Q: What is the target?

A: It is isopropylmalate synthase from an unclassified Solibacillus, possibly just one domain of it. The site is a mostly helical patch.

Q: Here is the target: MKGLHVMNKLEWFENFQSMDDRALQKFAKKEDLKFSIEEIQQLRLIFQNASLTWLFSGIPAAELKKAESLIGEKRLKKLRKIIGV

And the starting nanobody, numbered sequentially along the chain: EVQLVESGGGLVQPGGSLRLSCAASGFTLYIFVNGWFRQAPGQEREFVALIRSDSSYTDYEDSAKGRFTISRDNAKNTVYLQMNSLKPEDTGVYFCAALALDPESSQVFTYWGQGTQVTVSS

The predicted pose of the binder on its target:
């Protein structure tokens, strides 16, 4: 009944590194996005150098390629929509 | 609404230095990051440097490391880019940028200045 909170891109940047793998998995599931724990761990590595420049310029192509290879185009597209990058 | 005005560009010889300034005005939003970007003719705008408003974090594009320094004067709401050891490939229009938070809507906005020309040439 109550709507789910949609994280803006600043909230995403402030919170995702402080959440453990299971918490990130639960958060993604709330957004109808399913990841295994292994996929979460690999995504965290791919995005380990996330910086505030990404809020200006978007996710760099190298990181996008790695993420697409890991989770596929459909899940990547949905993930980008959720986090606003 | 935030307005950003760059100054300090010009023509310098290779090896020279310039100090760019970016004054922010008209702020009813909270600026939490400032950045500098540059654009050479025929190329995309590229990241140069950024700084958080509390100065706790800075980041630089690889070619700028060791040559450029971003800093902020919170009292003047002004951001600086000190550029040393300038090279011809640093030539371009330098834009100041800001990320600002509207606390009422929780939206984050991106603002850009109009740019200041930097030319490094013999």
């Amino acid at each position: 009944m109550k709507g789910l909170h949609v994280m803006n891109k600043l909230e995403w940047f402030e919170n995702f590194q402080s959440m453990d793998d299971r918490a990130l998995q639960k958060f993604a599931k709330k957004e109808d996005l399913k990841f295994s724990i292994e996929e979460i761990q690999q995504l965290r590595l791919i995005f380990q150098n996330a910086s505030l420049t990404w809020l200006f310029s978007g996710i760099p192509a190298a990181e996008l390629k790695k993420a697409e290879s890991l989770i596929g185009e459909k899940r990547l597209k949905k993930l980008r929509k959720i986090i606003g990058v | 609404e935030v307005q950003l005005v760059e100054s300090g560009g010009g023509l310098v010889q290779p090896g020279g230095s310039l100090r760019l300034s970016c004054a922010a005005s008209g702020f009813t939003l909270y600026i939490f990051v400032n950045g500098w970007f540059r654009q050479a003719p025929g190329q995309e705008r590229e990241f140069v440097a950024l700084i958080r408003s509390d100065s706790s974090y800075t980041d630089y594009e690889d070619s700028a490391k060791g040559r450029f320094t971003i800093s902020r004067d919170n009292a003047k709401n002004t951001v600086y880019l000190q550029m040393n050891s300038l090279k011809p490939e640093d030539t371009g229009v330098y834009f100041c940028a800001a990320l600002a938070l509207d606390p009422e809507s929780s939206q984050v906005f991106t603002y850009w200045g109009q740019g200041t020309q930097v030319t490094v040439s013999s």

Where do they meet?

A: At target K9, L10, L52, T53, L55 and F56 in helices, and N8 in a loop. All structures and effects described here come from computational prediction, not measurement.

Q: With that nanobody as the baseline, what does its A97M substitution do?

A: A97 in CDR3 rests against target F56. The mutant is a poorer predicted binder and has no reliable pose. Methionine may be too long for the space.

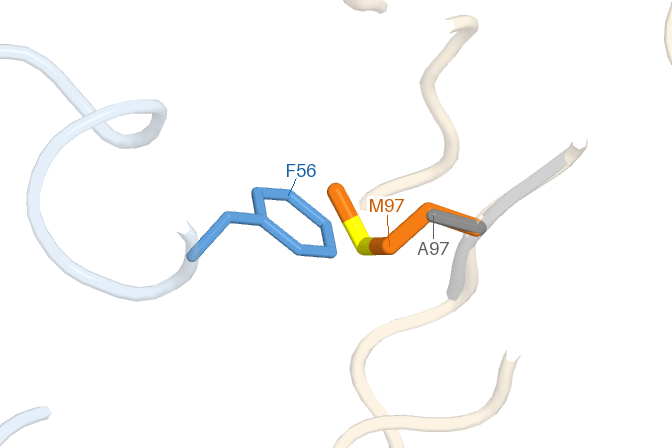
A97M beside target F56, overlaid on the baseline pose, with the old side chain gray, the new orange and the target blue. Only one of the repeated predictions is pictured each time, with dashes for its possible hydrogen bonds; only those that persist from model to model count as bonds in the text.

Q: And V33Y/A97I/L99F/V108E?

A: V33 in CDR1 and A97 touch target F56; in CDR3, L99 meets target L55 and F56, and V108 target K9 and L10. Predicted affinity falls, and placement becomes uncertain. Three enlarged side chains could crowd F56.

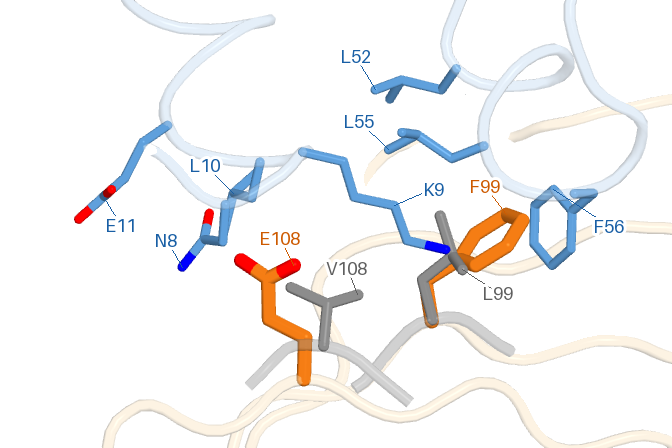
V108E and L99F with target N8, K9, L10, E11, L52, L55 and F56.

Q: What about Y57K/L101I?

A: Neither Y57 in CDR2 nor L101 in CDR3 consistently touches the target. Predicted affinity is essentially unchanged, so the baseline stays. K57 finds no partner and I101 only grazes target N8, suggesting both are peripheral.

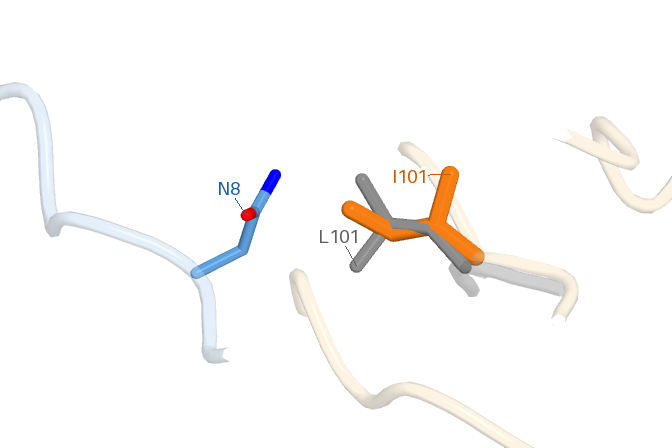
L101I beside target N8.

Q: How does V33F/A98M/V108L/T110H fare?

A: V33 and CDR3's T110 contact target F56, which A98 brushes, while V108 meets target K9 and L10. The modelled interface deteriorates. No dependable pose emerges, perhaps again through excess bulk around F56.

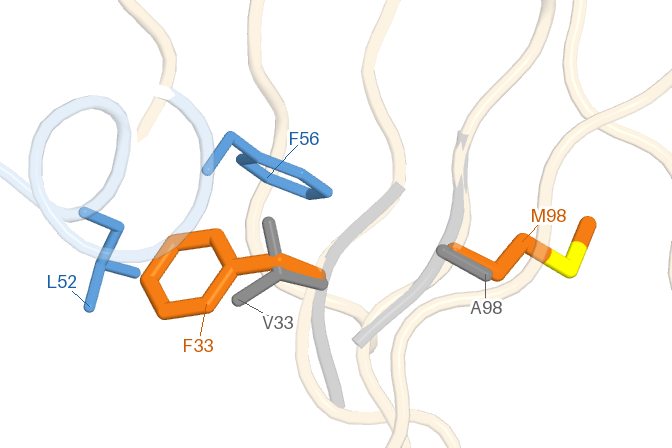
V33F and A98M with target L52 and F56.

Q: And T110E alone?

A: T110 lies against target F56. This substitution is predicted to impair binding and leaves the pose unresolved. A carboxylate plausibly sits badly beside an aromatic ring.

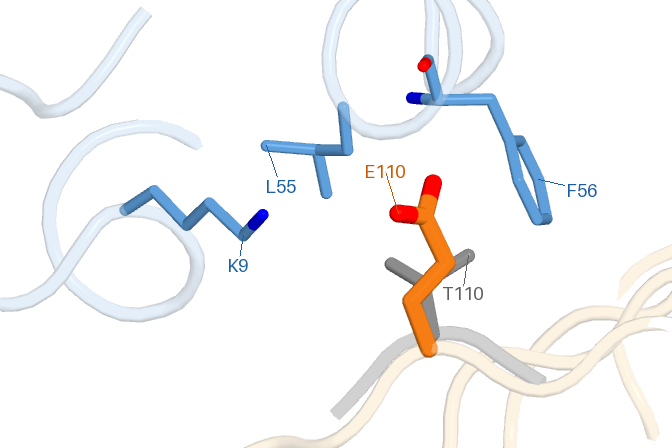
T110E with target K9, L55 and F56.

Q: What happens with F32V/L50D/R52F/D59T?

A: F32 in CDR1 touches target L10. In CDR2, L50 covers target L52 and T53, R52 skims that leucine, and D59 has no regular partner. Predicted affinity is lower, with no trustworthy placement. Burying aspartate against leucine could be costly, though its effect is not isolated.

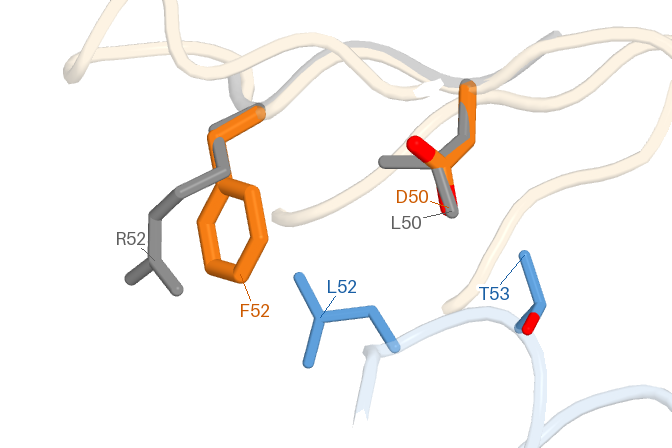
L50D and R52F with target L52 and T53.

Q: And A98I/T110Y?

A: Both original residues adjoin target F56, A98 only lightly. The result is a poorer predicted binder whose contacts cannot be assigned. The larger side chains may not fit.

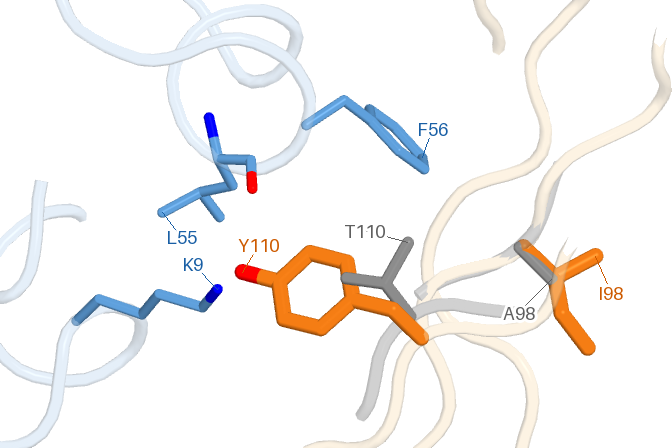
T110Y and A98I with target K9, L55 and F56.

Q: What does L99Q do?

A: L99 leans on target L55 and F56. Predicted affinity falls, and the pose is uncertain. A polar amide probably replaces leucine poorly against these hydrophobic residues.

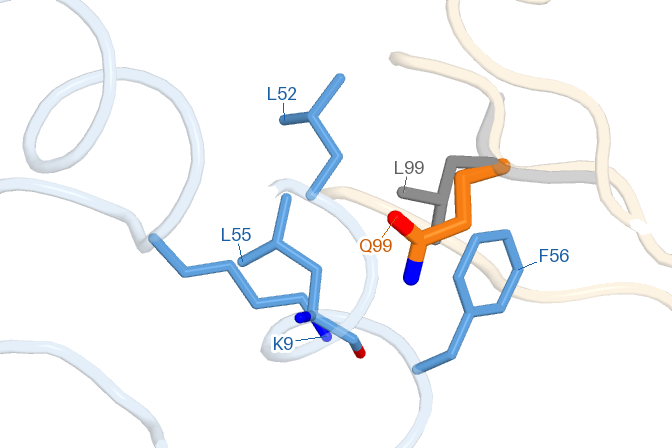
L99Q with target K9, L52, L55 and F56.

Q: How about V33L/Y57A?

A: V33 touches target F56, while Y57 has no lasting contact. The modelled interface improves, making this the baseline. L33 reaches target L52 as well as F56, although binder T110 loses F56. Leucine's reach may help, but Y57A could also contribute.

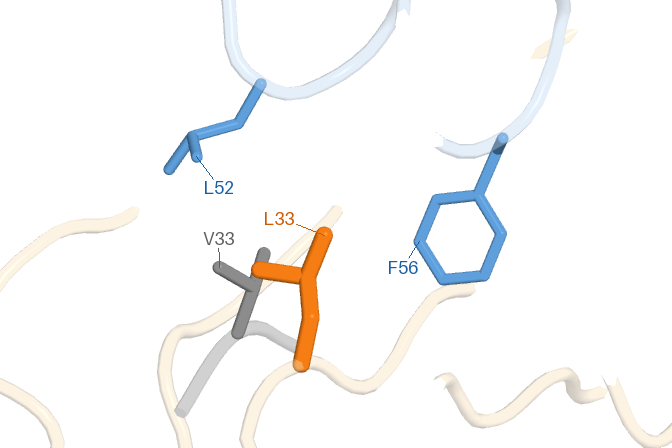
V33L with target L52 and F56.

Q: And F32L/S106G/V108A/F109S?

A: F32 meets target L10. In CDR3, S106 has a backbone hydrogen bond to target N8, V108 now touches target N8 and K9, and F109 lacks a partner. Predicted affinity rises, and all four carry forward.

L32 keeps L10, A108 keeps N8, G106 merely brushes target V6 and N8, and S109 stays unengaged. Binder L99 trades target F56 for K9, while T110 regains F56 and hydrogen bonds to target L55's backbone. Smaller residues may let CDR3 settle differently.

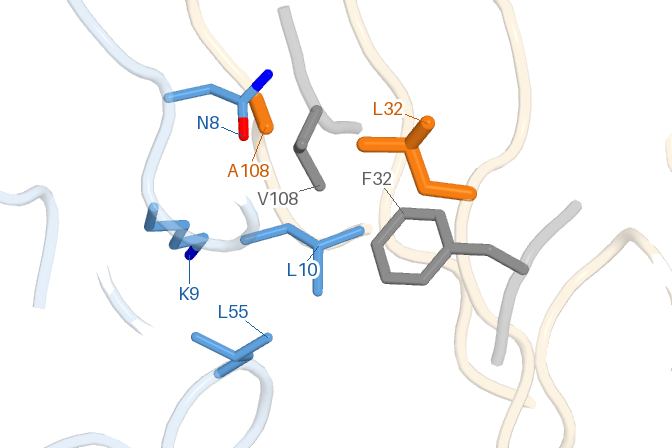
V108A and F32L with target N8, K9, L10 and L55.

Q: What about L33I?

A: L33 contacts target L52 and F56. This mutant is a better predicted binder and becomes the baseline. I33 adds target L10, while binder L99 gains target L10 and F56 but loses L55. Branching nearer the backbone seems to help bridge the site's two stretches.

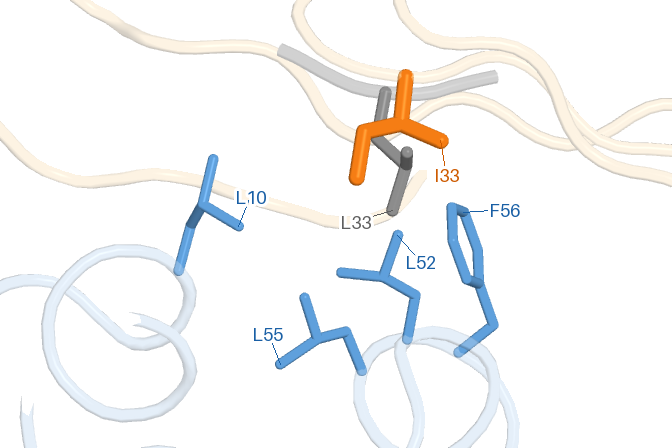
L33I with target L10, L52, L55 and F56.

Q: And L32D?

A: L32 sits against target L10. Predicted affinity is lower. D32 still touches L10, but binder T110 loses the baseline's hydrogen bonds to target K9 and the L55 backbone. A charge beside leucine may unsettle the wider interface.

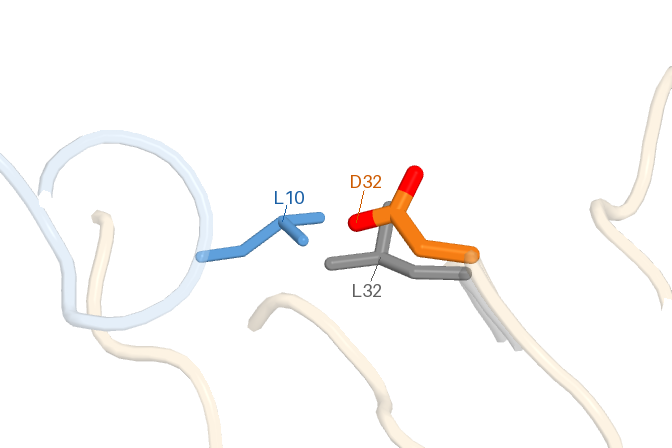
L32D beside target L10.

Q: How does L32F/L99I/L101I/T110V fare?

A: L32 touches target L10, L99 spans target K9, L10 and F56, and L101 grazes target N8. T110 makes those hydrogen bonds and meets F56. The modelled interface deteriorates sharply.

F32 disengages, I99 lies on target L55 and F56, and I101 gains N8 as binder A108 loses it. V110 retains only F56. Losing threonine's hydroxyl is a plausible cause, though inseparable from the other substitutions.

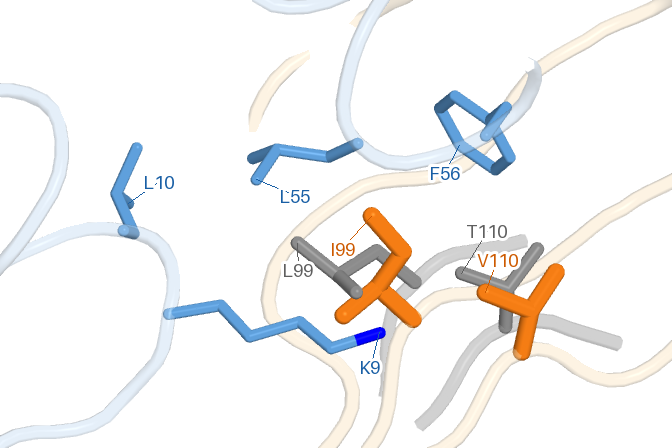
L99I and T110V with target K9, L10, L55 and F56.

Q: What does L29F do?

A: L29 in CDR1 makes no consistent target contact. The substitution is predicted to improve binding and joins the baseline. F29 makes none either, so contacts do not explain the gain.

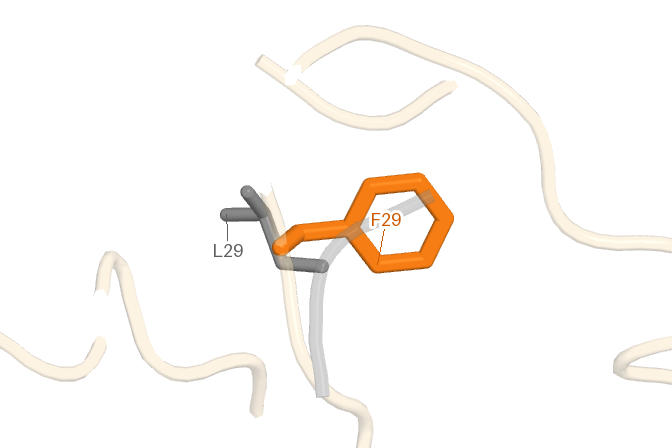
L29F, with no target residue near enough to draw.

Q: And T28N?

A: T28, also in CDR1, has no regular target partner. Predicted affinity stays about level, and threonine is retained. N28 is likewise unengaged, which may explain the indifference.

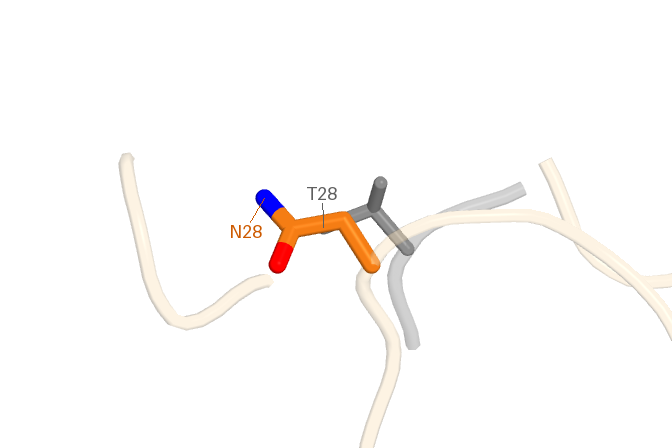
T28N, with no target residue near enough to draw.

Q: What about I33L/L99P/L101P/A108K?

A: I33 touches target L10, L52 and F56, and L99 target K9, L10 and F56. A108 contacts target N8, which L101 skims. Predicted affinity falls steeply.

The nanobody shifts: L33 and P99 both meet target L55 and F56, L33 also L52, and K108 disengages. Binder P101 and S109 form backbone hydrogen bonds to target K9, and binder R52 reaches target L10. T110 swaps its hydrogen bonds for one to F56's backbone, while framework W112 loses F56. The prolines may distort CDR3, although leucine at 33 is also less favored on its own.

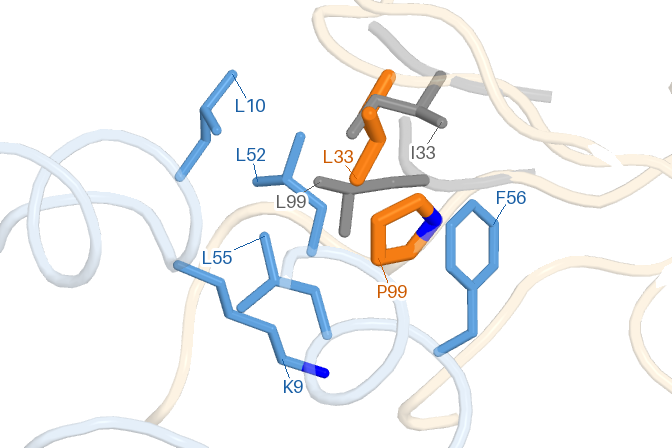
I33L and L99P with target K9, L10, L52, L55 and F56.

Q: Which design is best overall?

A: L29F/F32L/V33I/Y57A/S106G/V108A/F109S is a far better predicted binder than the start, with a moderately confident interface. Its sequence is: EVQLVESGGGLVQPGGSLRLSCAASGFTFYILINGWFRQAPGQEREFVALIRSDSSATDYEDSAKGRFTISRDNAKNTVYLQMNSLKPEDTGVYFCAALALDPESGQASTYWGQGTQVTVSS

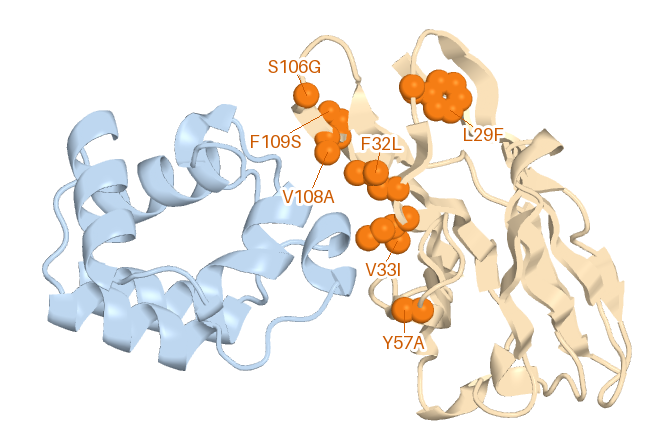
The final complex, with the target pale blue, the binder pale orange and side chains differing from the start as orange spheres.

Q: What does this target want from a binder?

A: The predictions favor a snug hydrophobic enclosure for target F56, built from binder I33, A97, L99 and T110 with framework F37 and W112. Isoleucine suits 33, a small residue 97, and leucine 99. Threonine at 110 adds hydrogen bonds to target K9 and the L55 backbone.

Around that core, nonpolar binder L32, F47 and L50 cover target L10, T53 and L52 respectively, compact A108 meets target N8, and binder R52 forms a salt bridge with target E14. Phenylalanine is favored at 29 for unclear reasons. The predictions disfavor added bulk at 97, glutamine at 99 and acidic residues at 32 or 110. More tentatively, since these come only in combinations, they disfavor aromatics at 33 or 110, bulk at 98, aspartate at 50 and prolines at 99 and 101.